The target is the arginine repressor from Gammaproteobacteria.

Target sequence: MTQAKLLAAFKALLKEERYGSQGEIVEALKQQGFSNVSQSKVSRMLSKHGAVRTRNAKQEMVYCLPAEISVPSAKAPLNQLVLDIQHNDVMVIIRTSPGAAQLIARLLDSVGKKEGVLGTIAGDDTIFIAPLKVSEIDFTLEKVKSLFEAHSVVPDNAE

Starting binder sequence: SNMTAEEAAYEILALGKRMADLHRLIKEAAGRDPAAERRYKREYAESDREGLVLVDILIELIQ

Computed backbone of the complex, before any changes:
């Protein structure tokens, strides 16, 4: 049993967005055969990989990995091409440096569906993003912003 | 290649900065220097194609 297999299993669990406590993650990993995993190991993996607490579709607070750009060091360069991200209650709009809109939109079309992105249209310096649900546009905006922002794990189990 | 996601992202940034420069240079050459305008437009198109390849590489590296 290797560290690479453990990391892959851990990431797969967080993508399910069903586990609200570190203990639940430990037990799920043990059921997959990682019998030596501890809560302290899970806590370190959560911190190292930028996991956050979020509300899933059932309105439960669960652990997840931010957006599919899961390598935080890759977000900073991409953010430099993004000048602004806003919404008008119907669509999310990204302004980019000239020429970058097509590049950013291609990335969004690949990784953004789980983040509430139905589709995109890009010009030279502007991207229009159609949300899956207009009523959830604030949520879609925050998810799109997080694709380009680095952030740290926030402890969530204080008493 | 053996490019990391971080390296791909920085190369995408460099191409984006170059395309912004080329956008300005194309505007400056327009109506004044047709040979330079054509050259800059060609380089812009090449940079765009390179950028799309790098984005596809990045997508594979982060999945």
């Amino acid at each position: 049993m290797t560290q690479a297999k453990l990391l892959a299993a851990f990431k797969a669990l967080l993508k399910e967005e069903r586990y609200g406590s570190q203990g639940e993650i430990v037990e799920a990993l043990k059921q997959q055969g990682f019998s030596n995993v501890s809560q302290s190991k899970v806590s370190r993996m959560l911190s190292k990989h930028g996991a956050v607490r979020t509300r899933n579709a059932k309105q439960e607070m669960v652990y997840c990995l931010p957006a599919e750009i899961s390598v935080p060091s890759a977000k900073a360069p991409l953010n430099q091409l993004v000048l602004d991200i806003q919404h008008n209650d119907v669509m999310v709009i990204i302004r980019t440096s000239p020429g970058a809109a097509q590049l950013i939109a291609r990335l969004l079309d690949s990784v953004g569906k789980k983040e509430g992105v139905l589709g995109t249209i890009a010009g030279d310096d502007t991207i229009f993003i159609a949300p899956l649900k207009v009523s959830e546009i604030d949520f879609t905006l925050e998810k799109v912003k997080s694709l380009f922002e680095a952030h740290s794990v926030v402890p969530d189990n204080a008493e | 290649s053996n490019m990391t996601a971080e390296e791909a992202a920085y190369e995408i940034l460099a191409l984006g900065k170059r395309m912004a420069d080329l956008h300005r240079l194309i505007k400056e050459a327009a109506g004044r220097d047709p040979a330079a305008e054509r050259r800059y437009k060609r380089e812009y198109a090449e940079s765009d194609r390179e950028g799309l390849v790098l984005v596809d590489i990045l997508i594979e590296l982060i999945q």

All structures and binding effects described here are computed predictions, and none has been measured.

The first mutant changes the binder's Tyr10 to Ile, Asp48 to Tyr and Gly51 to Ile, and is expected to reduce affinity sharply. Tyr10, on the first helix, normally rests against target Pro77, while Asp48 and Gly51, on the second, only graze target Leu103. The mutant has no reliable placement on the target. Added bulk at 48 and 51 may crowd the interface, though losing the aromatic ring at 10 could also contribute.

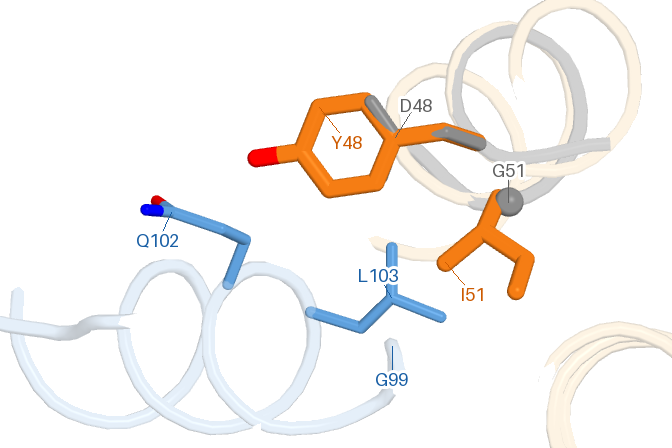
Asp48 to Tyr and Gly51 to Ile, overlaid on the earlier pose near target Gly99, Gln102 and Leu103, with old side chains gray, new ones orange and target residues blue. The close-ups each come from a single predicted structure, whose polar contacts are dashed; some don't hold up in repeat predictions, and the text doesn't count them.

Changing Met19 to Ile, Ala20 to Ile and Val55 to Ile is also expected to hurt badly. In the starting binder, Met19 lies against target Gly99, Ala20 brushes target Pro98, and Val55 packs against target Leu103, Arg106 and Leu107. No dependable complex emerges. Branched side chains at 19 and 20 may fit poorly against that target loop, but the three substitutions cannot be separated here.

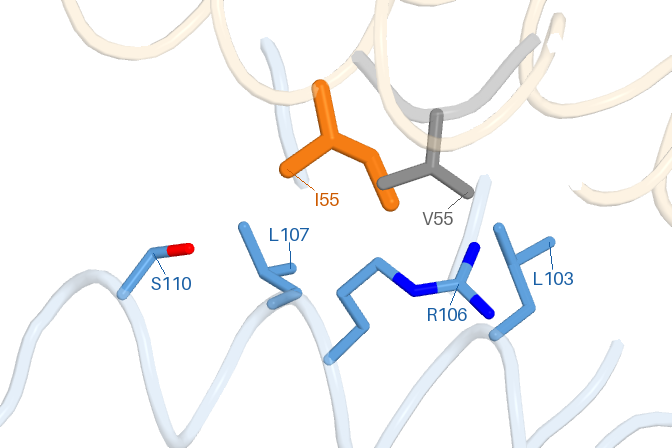
Val55 to Ile beside target Leu103, Arg106, Leu107 and Ser110.

A mutant with Glu6 to Ser, Ile12 to Thr and Leu58 to Met is expected to reduce affinity. Binder Glu6 touches target Ser73, and Ile12 and Leu58 meet target Leu78 from opposite helices. The new pose is uncertain, but a smaller, polar threonine plausibly gives that leucine less hydrophobic cover.

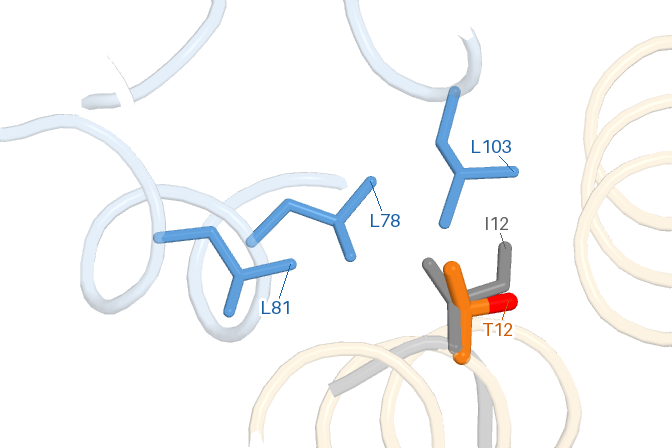
Ile12 to Thr near target Leu78, Leu81 and Leu103.

Asp56 to Phe, alone, is expected to hurt severely. This aspartate on the binder's second helix packs against target Arg106 and forms a salt bridge with it. Phenylalanine cannot balance the arginine's charge, and the mutant finds no convincing pose, which suggests that the ion pair helps anchor the helix.

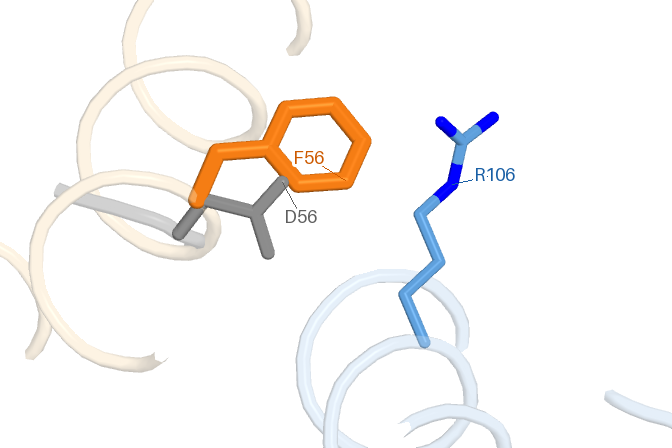
Asp56 to Phe beside target Arg106.

Together, Lys17 to Arg, Tyr44 to Lys and Val55 to Ile are expected to enhance affinity. Where binder Lys17 only skims target Gln80, the longer arginine hydrogen-bonds to it. Lys44 gives up the tyrosine's hydrogen bond to target Asp124 and makes little contact, although its charge suits that acidic neighbor. Ile55 keeps the valine's partners, target Leu103, Arg106 and Leu107, with one more carbon to bury.

The credit cannot be divided, but isoleucine is evidently tolerated at 55, pointing to positions 19 and 20 as the likelier trouble in the second mutant. All three substitutions are carried forward in the new running best.

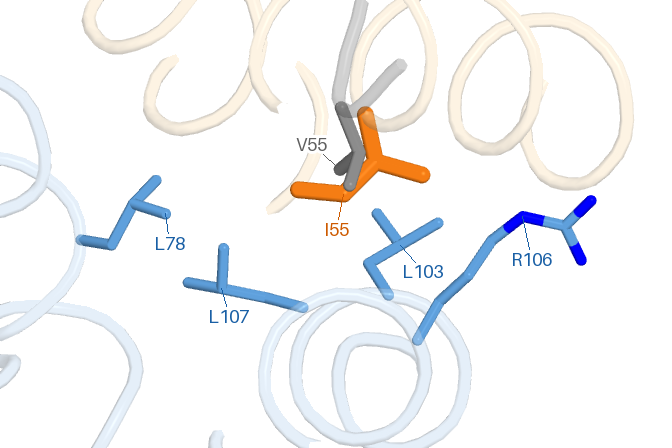
Val55 to Ile among target Leu78, Leu103, Arg106 and Leu107.

Affinity is expected to fall with Arg17 to Ile, Leu58 to Ile and Ile62 to Val. Binder Ile17 cannot make the hydrogen bond to target Gln80. Near the end of the second helix, the shorter Val62 loses its packing against target Lys75 and just grazes target Ala74, while position 58 makes only light contact either way. Binder Glu6 and Ala9 pick up contacts with target Ser73 and Ala74, respectively, apparently too little to compensate.

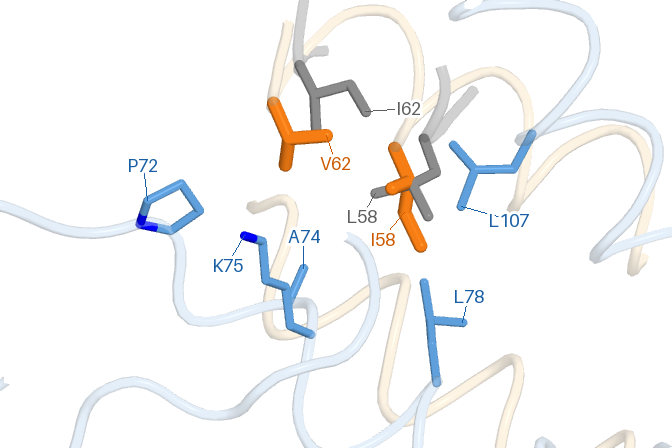
Ile62 to Val and Leu58 to Ile near target Ala74, Lys75, Leu78 and Leu107.

The combination of Glu6 to Leu, Ala9 to Ser and Ile62 to Leu is expected to help. In the running best, Glu6 has no lasting partner, whereas leucine lays a nonpolar side chain against target Ala74 and Pro77. Binder Ser9 retains alanine's contact with Pro77, also meets target Leu78, and hydrogen-bonds to the backbone of Ala74. Leu62 preserves the contact with target Lys75. The new contacts early in the first helix are the likeliest source of the gain, and all three substitutions enter the running best.

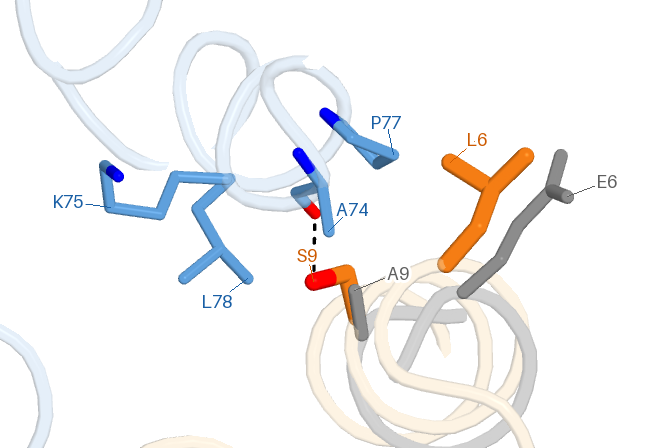
Ala9 to Ser and Glu6 to Leu against target Ala74, Lys75, Pro77 and Leu78.

With Leu6 to Met, Ser9 to Asp and Met19 to Leu, a large loss of affinity is expected. These binder positions cover target Ala74, Pro77, Leu78 and Gly99, and the mutant cannot be placed with confidence. Asp9 is a reasonable suspect: it puts a charge into a close, largely nonpolar contact and cannot ordinarily donate a hydrogen bond as serine does.

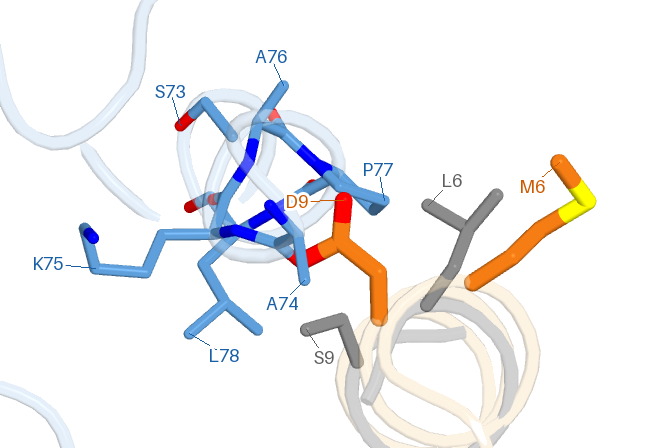
Ser9 to Asp and Leu6 to Met, overlaid on the earlier pose along target Ser73 to Leu78.

On its own, Ile55 to Trp is expected to reduce affinity greatly. Binder Ile55 sits against the target helix bearing Leu103, Arg106 and Leu107, and tryptophan leaves no trustworthy pose. A site that accepts valine and isoleucine probably lacks room for a rigid double ring.

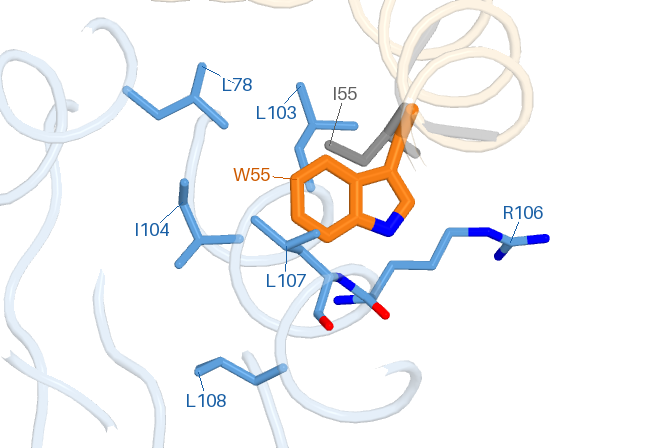
Ile55 to Trp, overlaid on the earlier pose near target Leu78, Leu103, Arg106 and Leu107.

Lys44 to Leu is expected to leave affinity about the same. In the running best, binder Lys44 now forms a salt bridge with target Asp124, and leucine makes no consistent target contact. Binder His23, however, moves in to pack against Asp124 and hydrogen-bond to it. That exchange may explain why the lysine seems dispensable. The running best keeps Lys44.

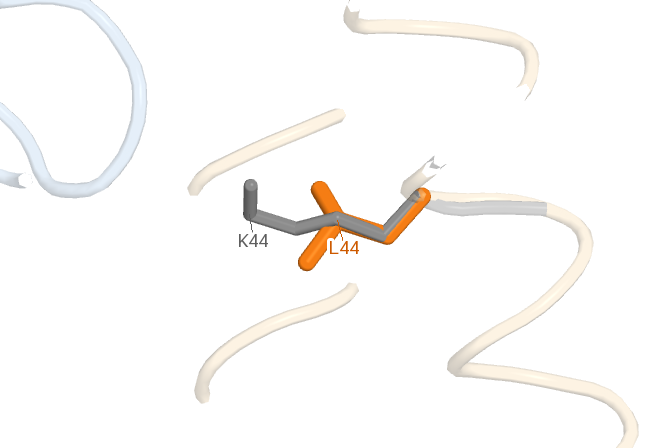
Lys44 to Leu, with the old binder overlaid on the new pose and no target residue close enough to be drawn.

Changing Ile55 to Tyr is expected to hurt substantially. The binder's fit against target Leu103, Arg106 and Leu107 gives way to an uncertain pose. Tyrosine brings both a broad ring and a hydroxyl to a mostly hydrophobic contact. Taken with the tryptophan result, this suggests a size limit at position 55.

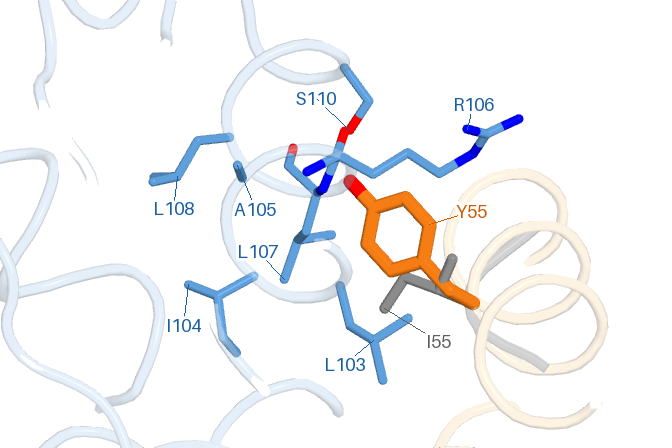
Ile55 to Tyr, overlaid on the earlier pose near target Leu103, Arg106, Leu107 and Ser110.

Ser9 to Val, Arg17 to Leu and Leu62 to Gln are together expected to reduce affinity steeply. Neither Val9 nor Leu17 can reproduce the binder's side-chain hydrogen bonds, to the backbone of target Ala74 and to target Gln80, and Gln62 makes the contact at target Lys75 more polar. With no credible pose to inspect, any of these could be responsible. Since alanine works at 9, valine's branching may matter more than its lack of a hydroxyl.

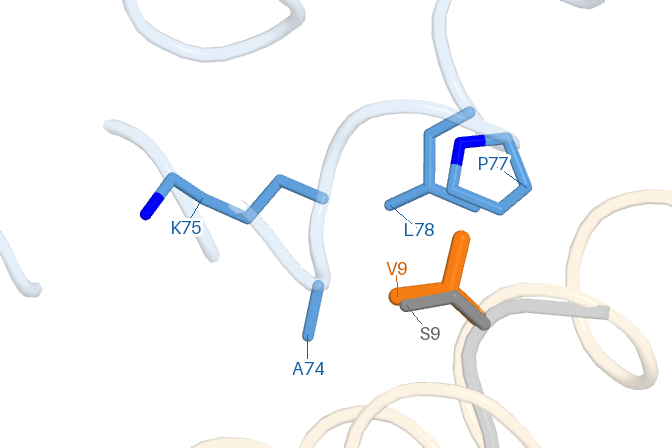
Ser9 to Val, overlaid on the earlier pose beside target Ala74, Lys75, Pro77 and Leu78.

The single substitution Gly51 to Met is expected to hurt a great deal. Binder Gly51 hardly touches target Leu103, which could suggest a gap to fill, yet methionine yields no reliable complex. The absence of a side chain may be what lets the second helix approach so closely. That reading also fits the first mutant, which has isoleucine here.

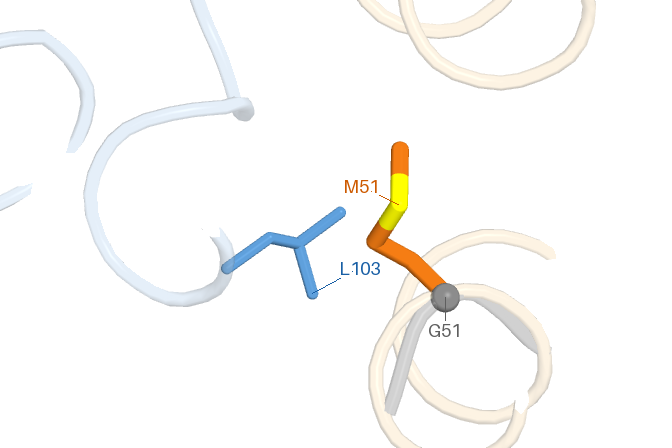
Gly51 to Met, overlaid on the earlier pose next to target Leu103.

Asp48 to Lys is expected to enhance affinity greatly. The aspartate, on the binder's second helix, has no stable target contact, whereas lysine reaches target Asp124 and forms a salt bridge. Reversing the charge probably removes repulsion between two acids as well as adding attraction. Binder Asp56 loses its packing against target Arg106 but keeps the salt bridge. As the only substitution, Lys48 earns the credit, and it joins the running best.

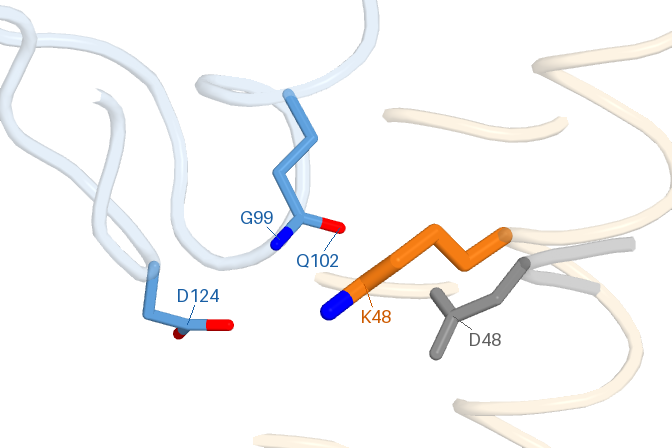
Asp48 to Lys near target Gly99, Gln102 and Asp124.

Little change in affinity is expected from Leu62 to Met. Both binder side chains pack against target Lys75, presumably along its hydrocarbon stem. This position at the helix end seems to accept several nonpolar shapes of similar size, and Leu62 stays.

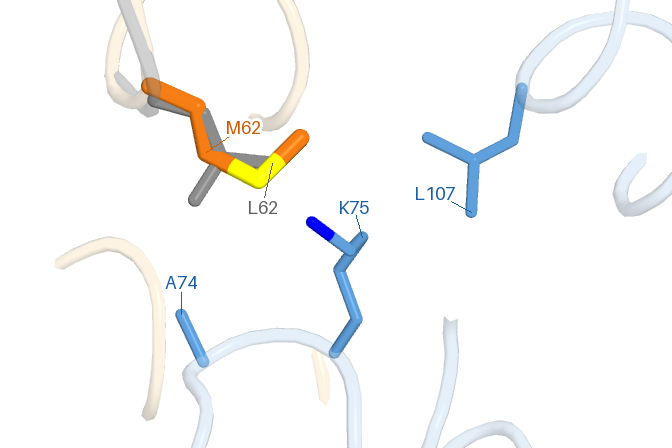
Leu62 to Met near target Ala74, Lys75 and Leu107.

Ile12 to Met is expected to reduce affinity sharply. Binder Met12 still packs against target Leu78, just as isoleucine does, so the contacts do not explain the loss. A compact, branched side chain may fit here better than a long, flexible one, but that is conjecture.

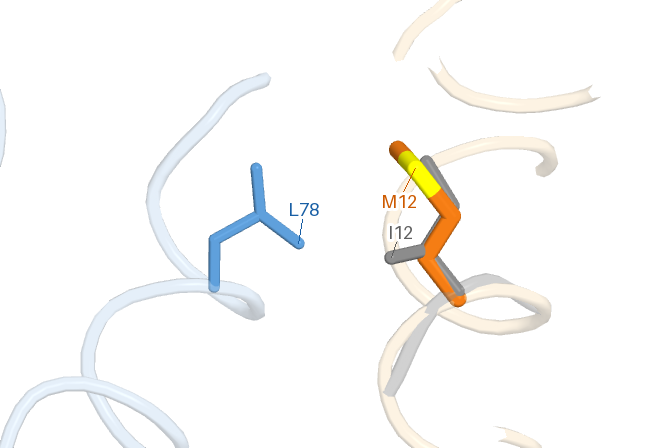
Ile12 to Met beside target Leu78, with the old binder overlaid on the new pose.

A mutant combining Ser9 to Asn, Lys48 to Arg and Gly51 to Ile is expected to hurt heavily. It enlarges the binder at two apparently tight spots, beside target Ala74 and Pro77 and beside target Leu103, and its pose is unresolved. Every replacement tried for Ser9 or Gly51 has been larger and has accompanied a steep predicted loss. Arg48 keeps the positive charge that suits target Asp124, so this result says little about arginine itself.

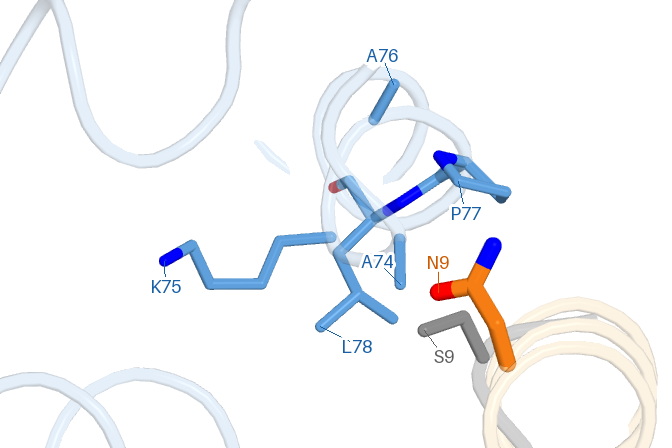
Ser9 to Asn, overlaid on the earlier pose along target Ala74 to Leu78.

For Ala5 to Trp, Met19 to Leu and Lys48 to Tyr, affinity is expected to drop far below that of the running best. Binder Tyr48 trades the salt bridge with target Asp124 for packing against target Gln102 and Leu103, while Leu19 stays against target Gly99. Trp5, replacing an alanine that just brushes target Ala74, reaches target Leu107 and Leu147.

The whole binder shifts. Its Ile55 and Leu58 gain contact with Leu107 and its His23 hydrogen-bonds to Asp124, but Ser9 loses its bond to Ala74 and Leu62 leaves target Lys75. The added hydrophobic contact seems a poor exchange for the original register and ion pair.

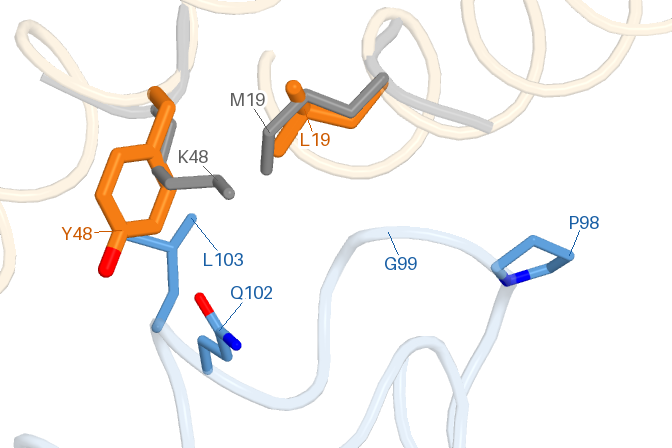
Lys48 to Tyr and Met19 to Leu near target Pro98, Gly99, Gln102 and Leu103, with the old binder overlaid on the new pose.

Leu13 to Met, Gly16 to Asn and Leu62 to Gly are jointly expected to reduce affinity by a wide margin. Binder Met13 keeps target Pro77, Gln80 and Leu81 and adds Leu78. Asn16 turns glycine's light touch into packing against Leu81 and hydrogen bonds to target Ser97 and the backbone of Pro98, and binder Ile55 gains target Leu107.

However, Gly62 has no side chain to meet target Lys75, and two untouched binder residues lose their bonds: Arg17 to target Gln80, and Lys48 to target Asp124. Extra bulk on the first helix may disturb those more distant interactions, so that local gains come at a greater cost.

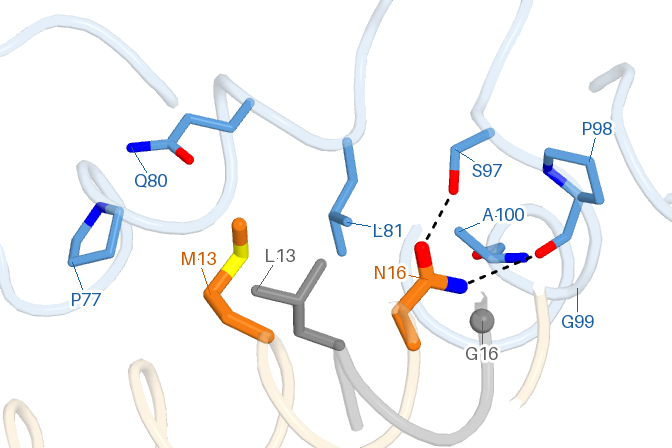
Leu13 to Met and Gly16 to Asn near target Pro77, Gln80, Leu81, Ser97 and Pro98.

The best design overall is the running best established by Asp48 to Lys. It also carries Glu6 to Leu, Ala9 to Ser, Lys17 to Arg, Tyr44 to Lys, Val55 to Ile and Ile62 to Leu. Its interface is modelled with confidence, and its affinity is expected to be much higher than that of the starting binder.

Final binder sequence: SNMTALEASYEILALGRRMADLHRLIKEAAGRDPAAERRYKREKAESKREGLVLIDILIELLQ

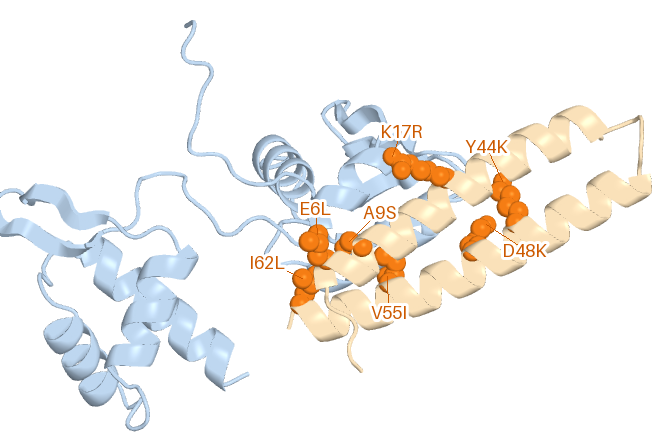
The final complex, with the target pale blue, the binder pale orange and the side chains that differ from the start as orange spheres.

For this target, the predictions favor two closely fitted helices with mostly moderate-sized nonpolar side chains at the center. Binder Leu6, Tyr10, Ile12 and Leu13 cover the target patch formed by Ala74, Pro77, Leu78 and Leu81, while Met19 and His23 meet target Gly99 and Pro98. Binder Leu52, Ile55 and Ile59 lie along the target helix from Leu103 to Ser110, and leucine or methionine at 62 meets target Lys75.

Around that core, the predictions favor matched charges, most clearly binder Lys48 for target Asp124 and binder Asp56 for target Arg106. Binder Lys44 also pairs with Asp124 but appears replaceable. Hydrogen bonds from a small Ser9 to the backbone of target Ala74 and from Arg17 to target Gln80 belong to the favored design, though neither was tested alone.

The predictions argue against aromatic rings at binder positions 55 and 56, methionine at 12, an acid at 48 and filling the space at Gly51. Less certainly, they disfavor anything larger than serine at 9, a nonpolar residue at 17 and a shortened side chain at 62. New contacts look worthwhile only when the existing pose and its salt bridge at 48 survive.